Biochemist: The target is the bacterial molybdenum-pterin-binding protein MopA: MDIKFELRYKIWLDRNGKAFGDGPLELLKNIEKNGSLSKAAKEMNMSYSQAWNLLNTIEKRLGIKLVVSKAGGENGGGSEVTDEAKALMKKYEEFREKVDNSLCSIFNEIFN

The starting nanobody, numbered sequentially along its chain, is: QVQLVESGGGLVQAGGSLRLSCAASGFSITFADKAWYRQAPGKEREWVAAIKGFSGRIKYADSVKGRFTISRDNAKNTVYLQMNSLKPEDTAVYYCYVFRNQDYWGQGTQVTVSA

Co-folded model of the target and the binder:
């Protein structure tokens, strides 16, 4: 074919609705990096309430906690990603990397 | 709200180099698919180089392979195009492109390569 295409796709994990995906992954990684939901939200150009609502929604759908207060201080600005969240994040990153590679290979085989 | 701003274009002699930058604001590009396109006068916009958001897989158009390098700096929310061994045929408006749920385009930066 002379027509040139670029592959685009969107993928998420469902559990009683969209329960995990690229957005939640990035938010959790930024919380892990910054130790702060507020700073993580700022880096993603999200309001604090947008980030909080996203976490609350996905925690409800997953049935697990993803973020907890750090060092017992609730207003100290500290946030910590749970071990359950870290495990999910690692699996999702591996999944997405393999999906990207596989889809690109299939796409090139069929359209190139 | 969401913006992609290109910079680094200009006039350069054949054989010279330029480095284009594309700074994103309003969203994070860390896991987004990122690319550069270019459009010469009277021609269709053509793909130049790309980075896949998760795999990090990089591809180049044949016409620029070996001369251009695409890269990103996630901390600065910026994607780059290092252009070496420039030819007059590289003269075009260069556009930053990002895909995250939808297409985002920059306004473009002019690159002119004189003989």
């Amino acid at each position: 074919m002379d027509i040139k295409f670029e592959l685009r796709y969107k993928i998420w994990l469902d559990r009683n609705g969209k329960a995990f995906g690229d957005g939640p992954l990035e938010l959790l990684k930024n919380i892990e990096k910054n130790g702060s939901l507020s700073k993580a939200a700022k880096e993603m150009n999200m309001s604090y309430s947008q980030a909080w609502n996203l976490l609350n929604t996905i925690e409800k759908r997953l049935g697990i906690k993803l973020v907890v207060s750090k060092a017992g201080g609730e207003n100290g600005g500290g946030s910590e990603v749970t071990d359950e969240a870290k495990a999910l994040m690692k699996k999702y990153e591996e999944f997405r990397e393999k999906v990207d590679n596989s889809l690109c290979s299939i796409f090139n085989e069929i359209f190139n | 709200q969401v913006q992609l701003v290109e910079s680094g274009g200009g006039l350069v002699q054949a054989g010279g180099s330029l480095r284009l930058s594309c700074a994103a604001s309003g969203f994070s590009i860390t896991f987004a698919d990122k690319a550069w396109y270019r459009q010469a006068p009277g021609k269709e916009r053509e793909w130049v180089a790309a980075i896949k958001g998760f795999s990090g897989r990089i591809k180049y158009a044949d016409s620029v392979k070996g001369r251009f390098t695409i890269s990103r700096d996630n901390a600065k929310n910026t994607v780059y195009l290092q252009m070496n061994s420039l030819k007059p045929e590289d003269t075009a408006v260069y556009y930053c492109y990002v895909f995250r749920n939808q297409d985002y385009w920059g306004q473009g930066t002019q690159v002119t390569v004189s003989a």

Structural biologist: All structures and binding outcomes here are predicted from modeled complexes, not measured.

Biochemist: Is the S28L variant a poorer binder than the starting nanobody?

Structural biologist: No, it is predicted to bind better, and becomes the working design. In CDR1, Ser28 hydrogen-bonds to MopA's Glu26. Leucine bonds to it through the backbone and also rests against target Glu26 and Asn30. Covering more of that helix probably outweighs a few lost CDR2 contacts.

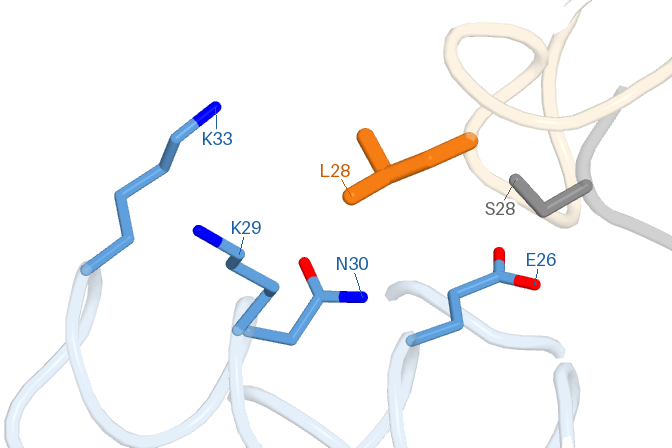
S28L, with the old side chain gray, the new one orange, and target Glu26, Lys29 and Asn30 blue. Here and below, any dashes link polar atoms that lie close in one sampled model; a bond that most other predictions lack is treated as absent in the text.

Biochemist: Does K52H give MopA a stronger partner?

Structural biologist: No, a far weaker one is predicted. Lys52, in CDR2, forms a salt bridge with target Asp100. Histidine is shorter and mostly uncharged, so it probably loses that bridge, though the variant cannot be placed reliably.

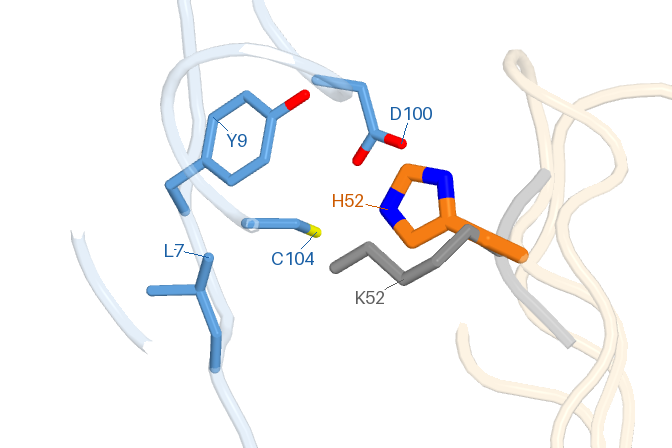
K52H beside target Leu7, Asp100 and Cys104.

Biochemist: The S55Y variant and the working design bind about equally. True or false?

Structural biologist: False; predicted binding is far worse. CDR2's small Ser55 nestles against target Asp100 and hydrogen-bonds to it. A tyrosine ring may not fit there, but the new complex is too uncertain to confirm that.

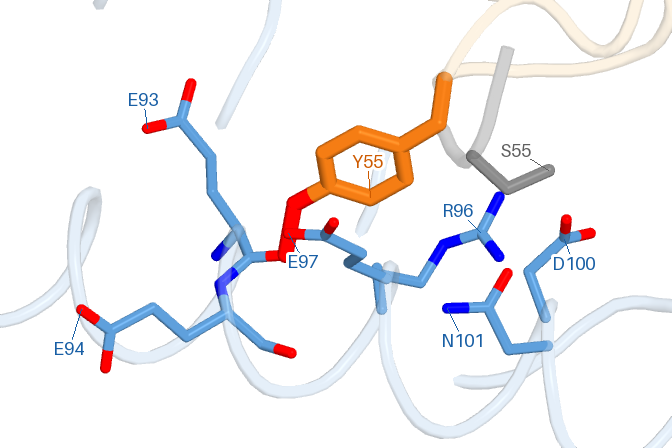
S55Y near target Glu97, Asp100 and Asn101.

Biochemist: Would you expect G26N, F54P and D103S together to bind less well?

Structural biologist: Yes, much weaker binding is expected, with no dependable structure. CDR2's Phe54 lies against target Asp22, Leu25 and Arg96, whereas Gly26 in CDR1 and Asp103 in CDR3 only graze MopA. Proline removes the aromatic ring and constrains the backbone, making it a suspect, but the swaps aren't separated.

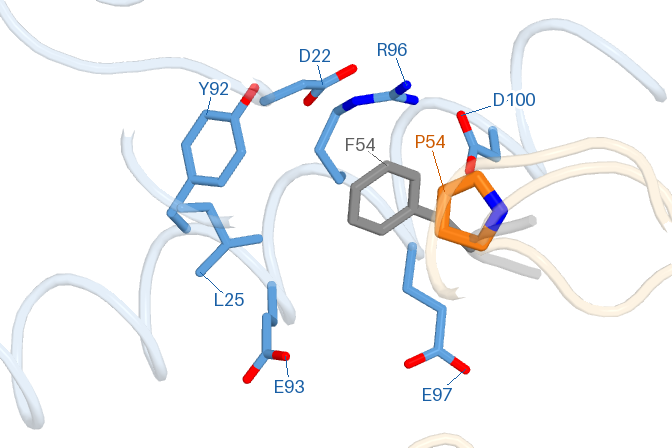
F54P among target Asp22, Leu25 and Arg96.

Biochemist: What is the effect of F27G, F54R and N101M?

Structural biologist: Negative, in the prediction, and the binding geometry is unclear. Binder Phe27 in CDR1 and Asn101 in CDR3 make only glancing contacts. Arginine at 54 would replace the ring with a positive charge near target Arg96, while glycine might loosen CDR1. Either could contribute.

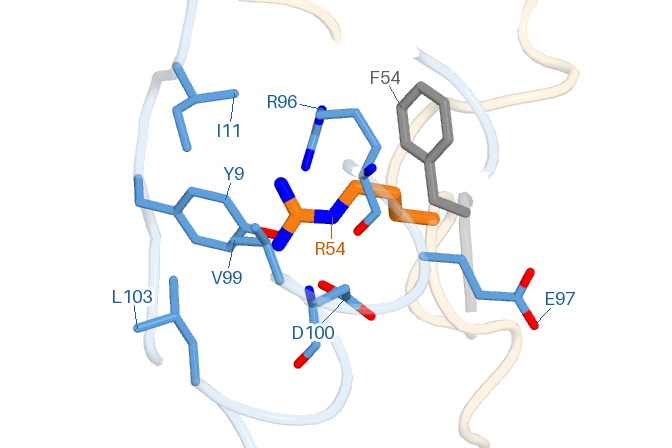
F54R, laid onto the earlier design's pose, near target Arg96 and Asp100.

Biochemist: Is the S55K variant a poorer binder?

Structural biologist: Yes, it is predicted to be poorer, and its placement is unsettled. Lysine might seem suited to target Asp100, yet like tyrosine it falls short of serine. I infer that small size and a close hydrogen bond matter more here than opposite charge.

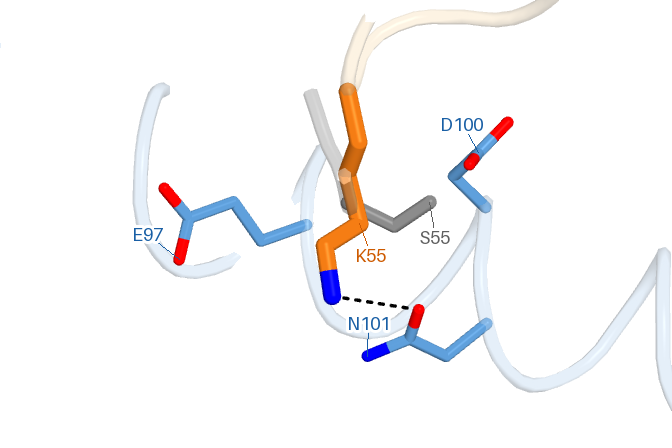
S55K beside target Glu97, Asp100 and Asn101.

Biochemist: Does R57S make a stronger partner?

Structural biologist: No, an equivalent one is predicted, so Arg57 stays. This CDR2 residue hydrogen-bonds to target Asn101 and leans on Cys104, while serine scarcely reaches that Asn101. Binder Phe54 gains a backbone hydrogen bond to target Asp100, which may compensate.

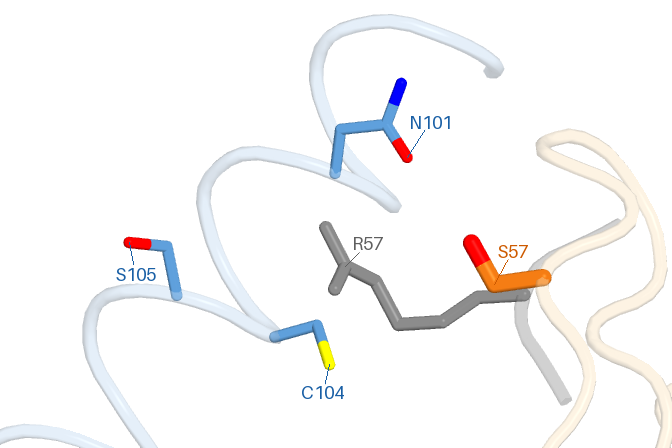
R57S with target Asn101, Cys104 and Ser105.

Biochemist: True or false: L28T leaves binding about the same.

Structural biologist: True, as modeled, and Leu28 is kept. Threonine retains the backbone bond and packing at target Glu26, and trades packing against Asn30 on that helix for a hydrogen bond. Apparently either way of engaging it serves.

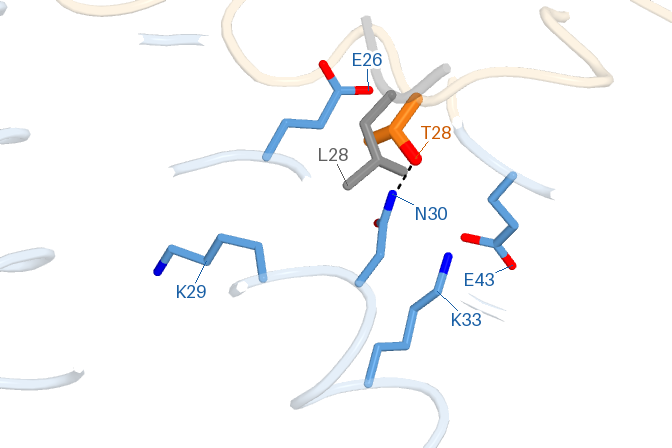
L28T beside target Glu26, Lys29 and Asn30.

Biochemist: Would you anticipate weaker binding from G26R, K59T and R100N?

Structural biologist: No, comparable binding is expected, and none is carried forward. CDR3's Arg100 gives up a salt bridge to target Glu26 and a hydrogen bond to the backbone of target Asp22, so those seem dispensable in this combination. Binder positions 26 and 59 remain marginal.

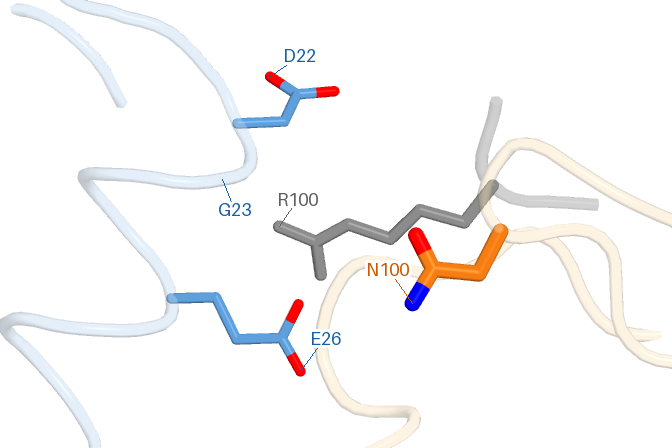
R100N near target Asp22, Gly23 and Glu26.

Biochemist: Briefly, what is the effect of F27Y, K52F and R100G?

Structural biologist: Strongly negative, by prediction, with no trustworthy arrangement of the pair. Binder Phe27 hardly meets MopA, but the other swaps remove the charges that pair with target Asp100 and Glu26. K52H points suspicion at position 52, though this design cannot assign blame.

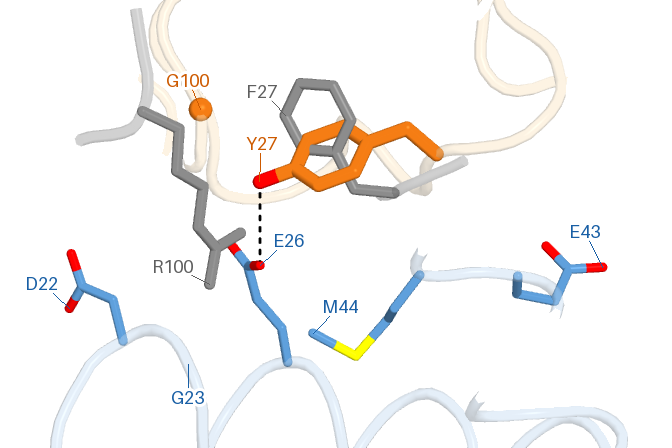
F27Y and R100G with target Asp22, Glu26 and Glu43.

Biochemist: Is the F54T variant a poorer binder?

Structural biologist: Yes, far poorer in the prediction, and this swap isolates position 54. No clear complex emerges, but threonine is probably too small to replace a ring spanning target Asp22, Leu25 and Arg96.

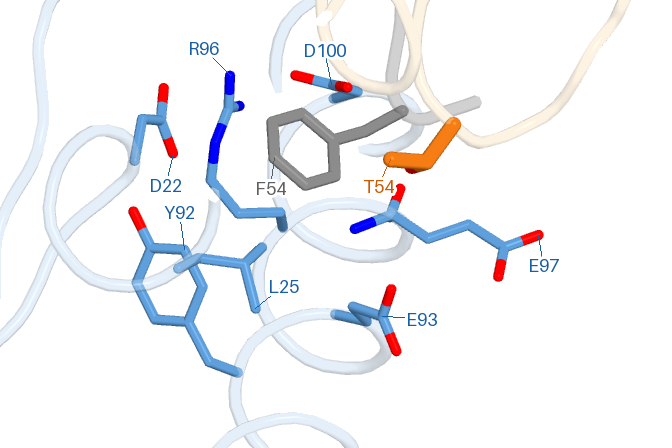
F54T among target Asp22, Leu25 and Arg96.

Biochemist: Could F31I give MopA a stronger partner?

Structural biologist: No, the computed binding is equivalent, so Phe31 remains. In CDR1, its ring touches target Leu25, Lys29 and Glu93. Isoleucine settles against target Glu26 instead, while binder Leu28 picks up target Lys29. This patch seems to accept different hydrophobic shapes.

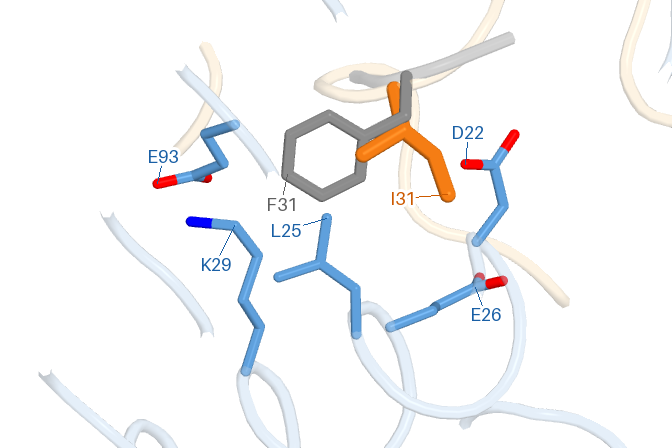
F31I near target Leu25, Glu26, Lys29 and Glu93.

Biochemist: The K52R variant binds about as well as the working design. True or false?

Structural biologist: False; it is predicted to bind far better, and becomes the working design. Arginine keeps the salt bridge to target Asp100, and also contacts MopA's Cys104 and hydrogen-bonds to its Leu7 backbone. Its broad, charged tip probably ties these sites together, despite approaching the like charge of target Arg8. That Arg8 gains a salt bridge with binder Asp33, and binder Arg57 adds hydrogen bonds.

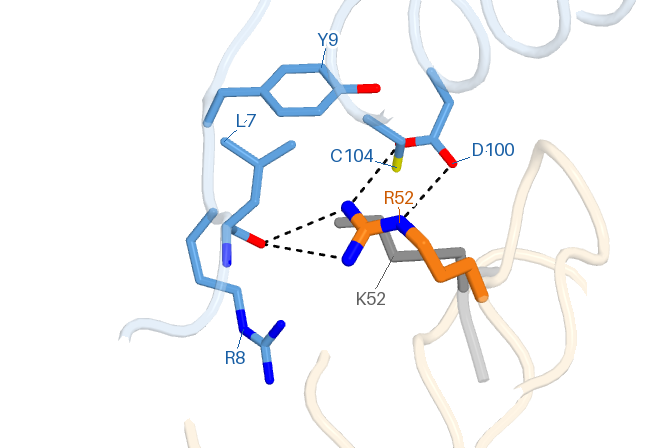
K52R with target Leu7, Arg8, Asp100 and Cys104.

Biochemist: Would you expect the F99D variant to bind less well?

Structural biologist: Yes, weaker binding is expected. CDR3's Phe99 rests on target Arg8. Aspartate forms a salt bridge there instead, but binder Asp33 loses its own, and binder Arg100 loses its bond to target Asp22. The swap seems to sacrifice packing merely to relocate a charge pair.

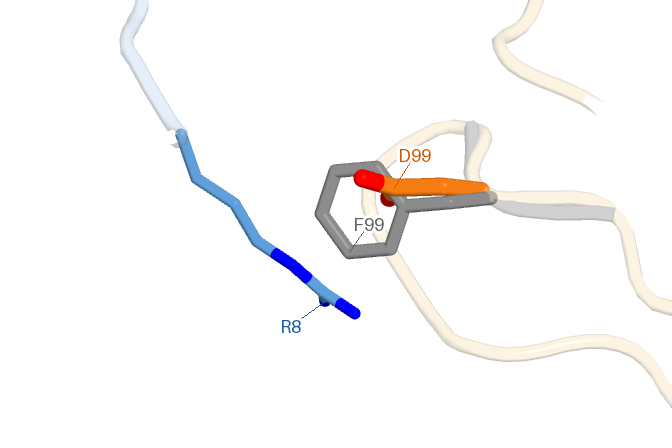
F99D beside target Arg8.

Biochemist: What is the effect of R52Q?

Structural biologist: Negative, and the predicted loss is large. Glutamine can hydrogen-bond but cannot form a salt bridge with target Asp100. Its placement is unreliable, yet every replacement so far fits a need for a long, positive side chain at 52.

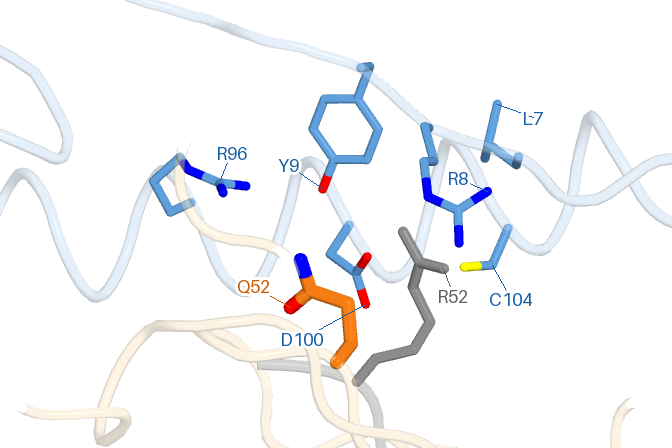
R52Q near target Leu7, Asp100 and Cys104.

Biochemist: Do G26L, F31L and S55Y make a poorer binder?

Structural biologist: Yes, a far poorer one is predicted, without a credible bound structure. Binder Gly26 is peripheral, and position 31 tolerates isoleucine. Tyrosine again replaces the serine bonded to target Asp100, a swap harmful alone and so the likeliest cause.

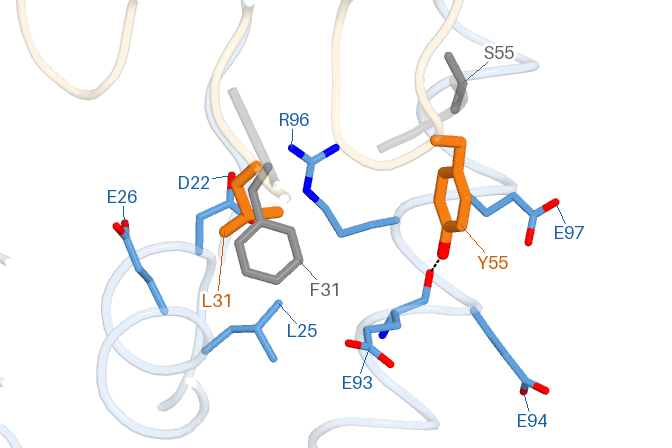
F31L and S55Y with target Leu25, Glu93, Arg96 and Glu97.

Biochemist: Do D33N, G53P and I58T give MopA a stronger partner?

Structural biologist: Yes, a stronger one is predicted, and all three enter the working design. In CDR1, Asn33 lies against target Arg8 in place of the salt bridge. In CDR2, Pro53 just brushes target Asp100, and Thr58 makes no lasting contact. Binder Arg52 no longer sits close to the charge of Arg8. That relief, or proline stiffening the loop, might help, but no single swap can be credited.

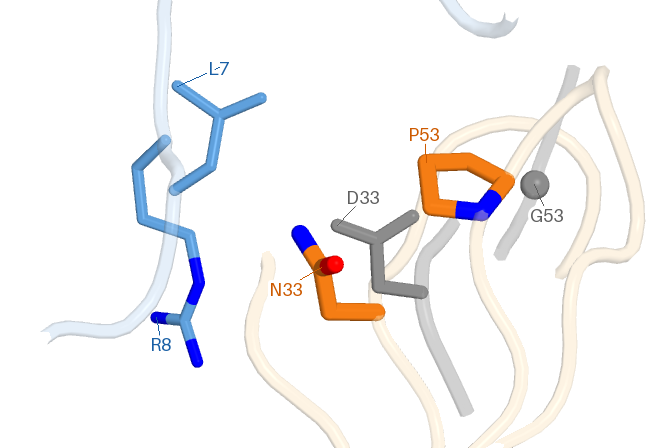
D33N and G53P near target Leu7 and Arg8.

Biochemist: True or false: R57E leaves binding about equal.

Structural biologist: False; modeled binding is far worse. Binder Arg57 now hydrogen-bonds to target Asn101 and Ser105 and covers Cys104. Glutamate loses that network. Since serine is tolerated in an earlier design, the penalty may reflect negative charge beside an acidic helix, or greater reliance on Arg57 now.

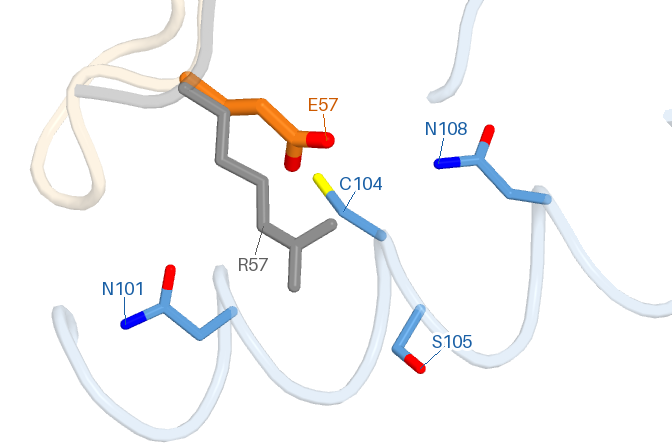
R57E beside target Asn101, Cys104 and Ser105.

Biochemist: Would you anticipate weaker binding from F31I in this working design?

Structural biologist: No, comparable binding is again predicted, and Phe31 stays. Isoleucine retains contact with target Asp22 and Glu26 but loses Leu25, suggesting the ring itself is optional.

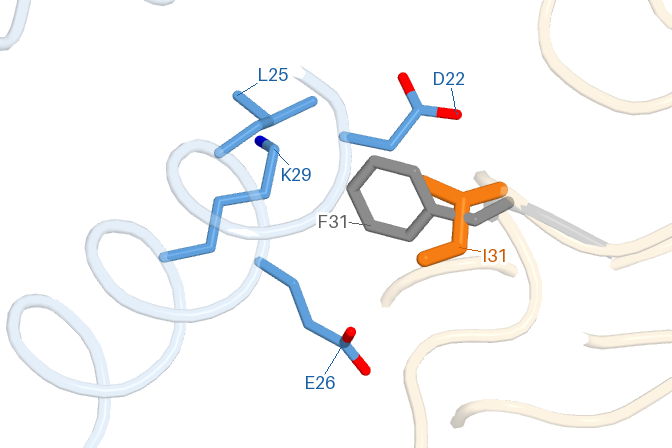
F31I with target Asp22, Leu25 and Glu26.

Biochemist: Which design comes out best overall?

Structural biologist: The one carrying S28L, D33N, K52R, G53P and I58T. It is predicted to bind far better than the start, with a confidently modeled interface: QVQLVESGGGLVQAGGSLRLSCAASGFLITFANKAWYRQAPGKEREWVAAIRPFSGRTKYADSVKGRFTISRDNAKNTVYLQMNSLKPEDTAVYYCYVFRNQDYWGQGTQVTVSA

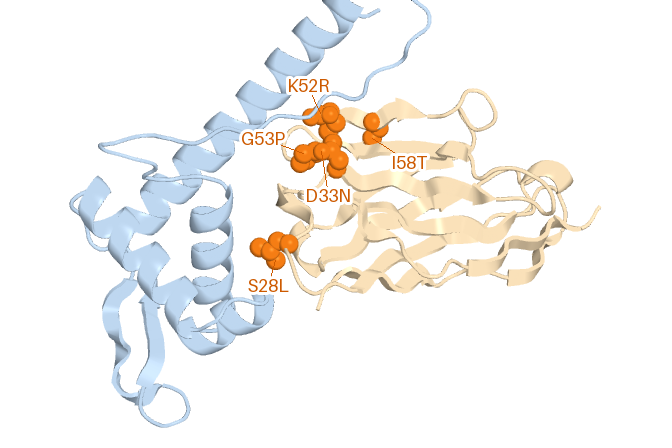
The final complex, with MopA pale blue, the nanobody pale orange, and side chains changed from the start as orange spheres.

Biochemist: So what does MopA want from a binder?

Structural biologist: The predictions favor a closely fitted CDR2 along the target helix bearing Asp100. Binder position 52 needs length and positive charge, preferably arginine, which also reaches the backbone of target Leu7. Beside it, they favor an aromatic Phe54 against target Arg96, a small Ser55 bonding to target Asp100, and Arg57 reaching target Asn101 and Ser105.

Elsewhere on the binder, they favor leucine or threonine at 28 and phenylalanine or isoleucine at 31, both near target Glu26, plus Phe99 against target Arg8. Binder Asn33, Pro53 and Thr58 are supported only as a set. The changes to avoid are removing the charge at 52, losing the ring at 54, adding bulk at 55, and putting an acid at 57 or 99, even where it offers a new salt bridge.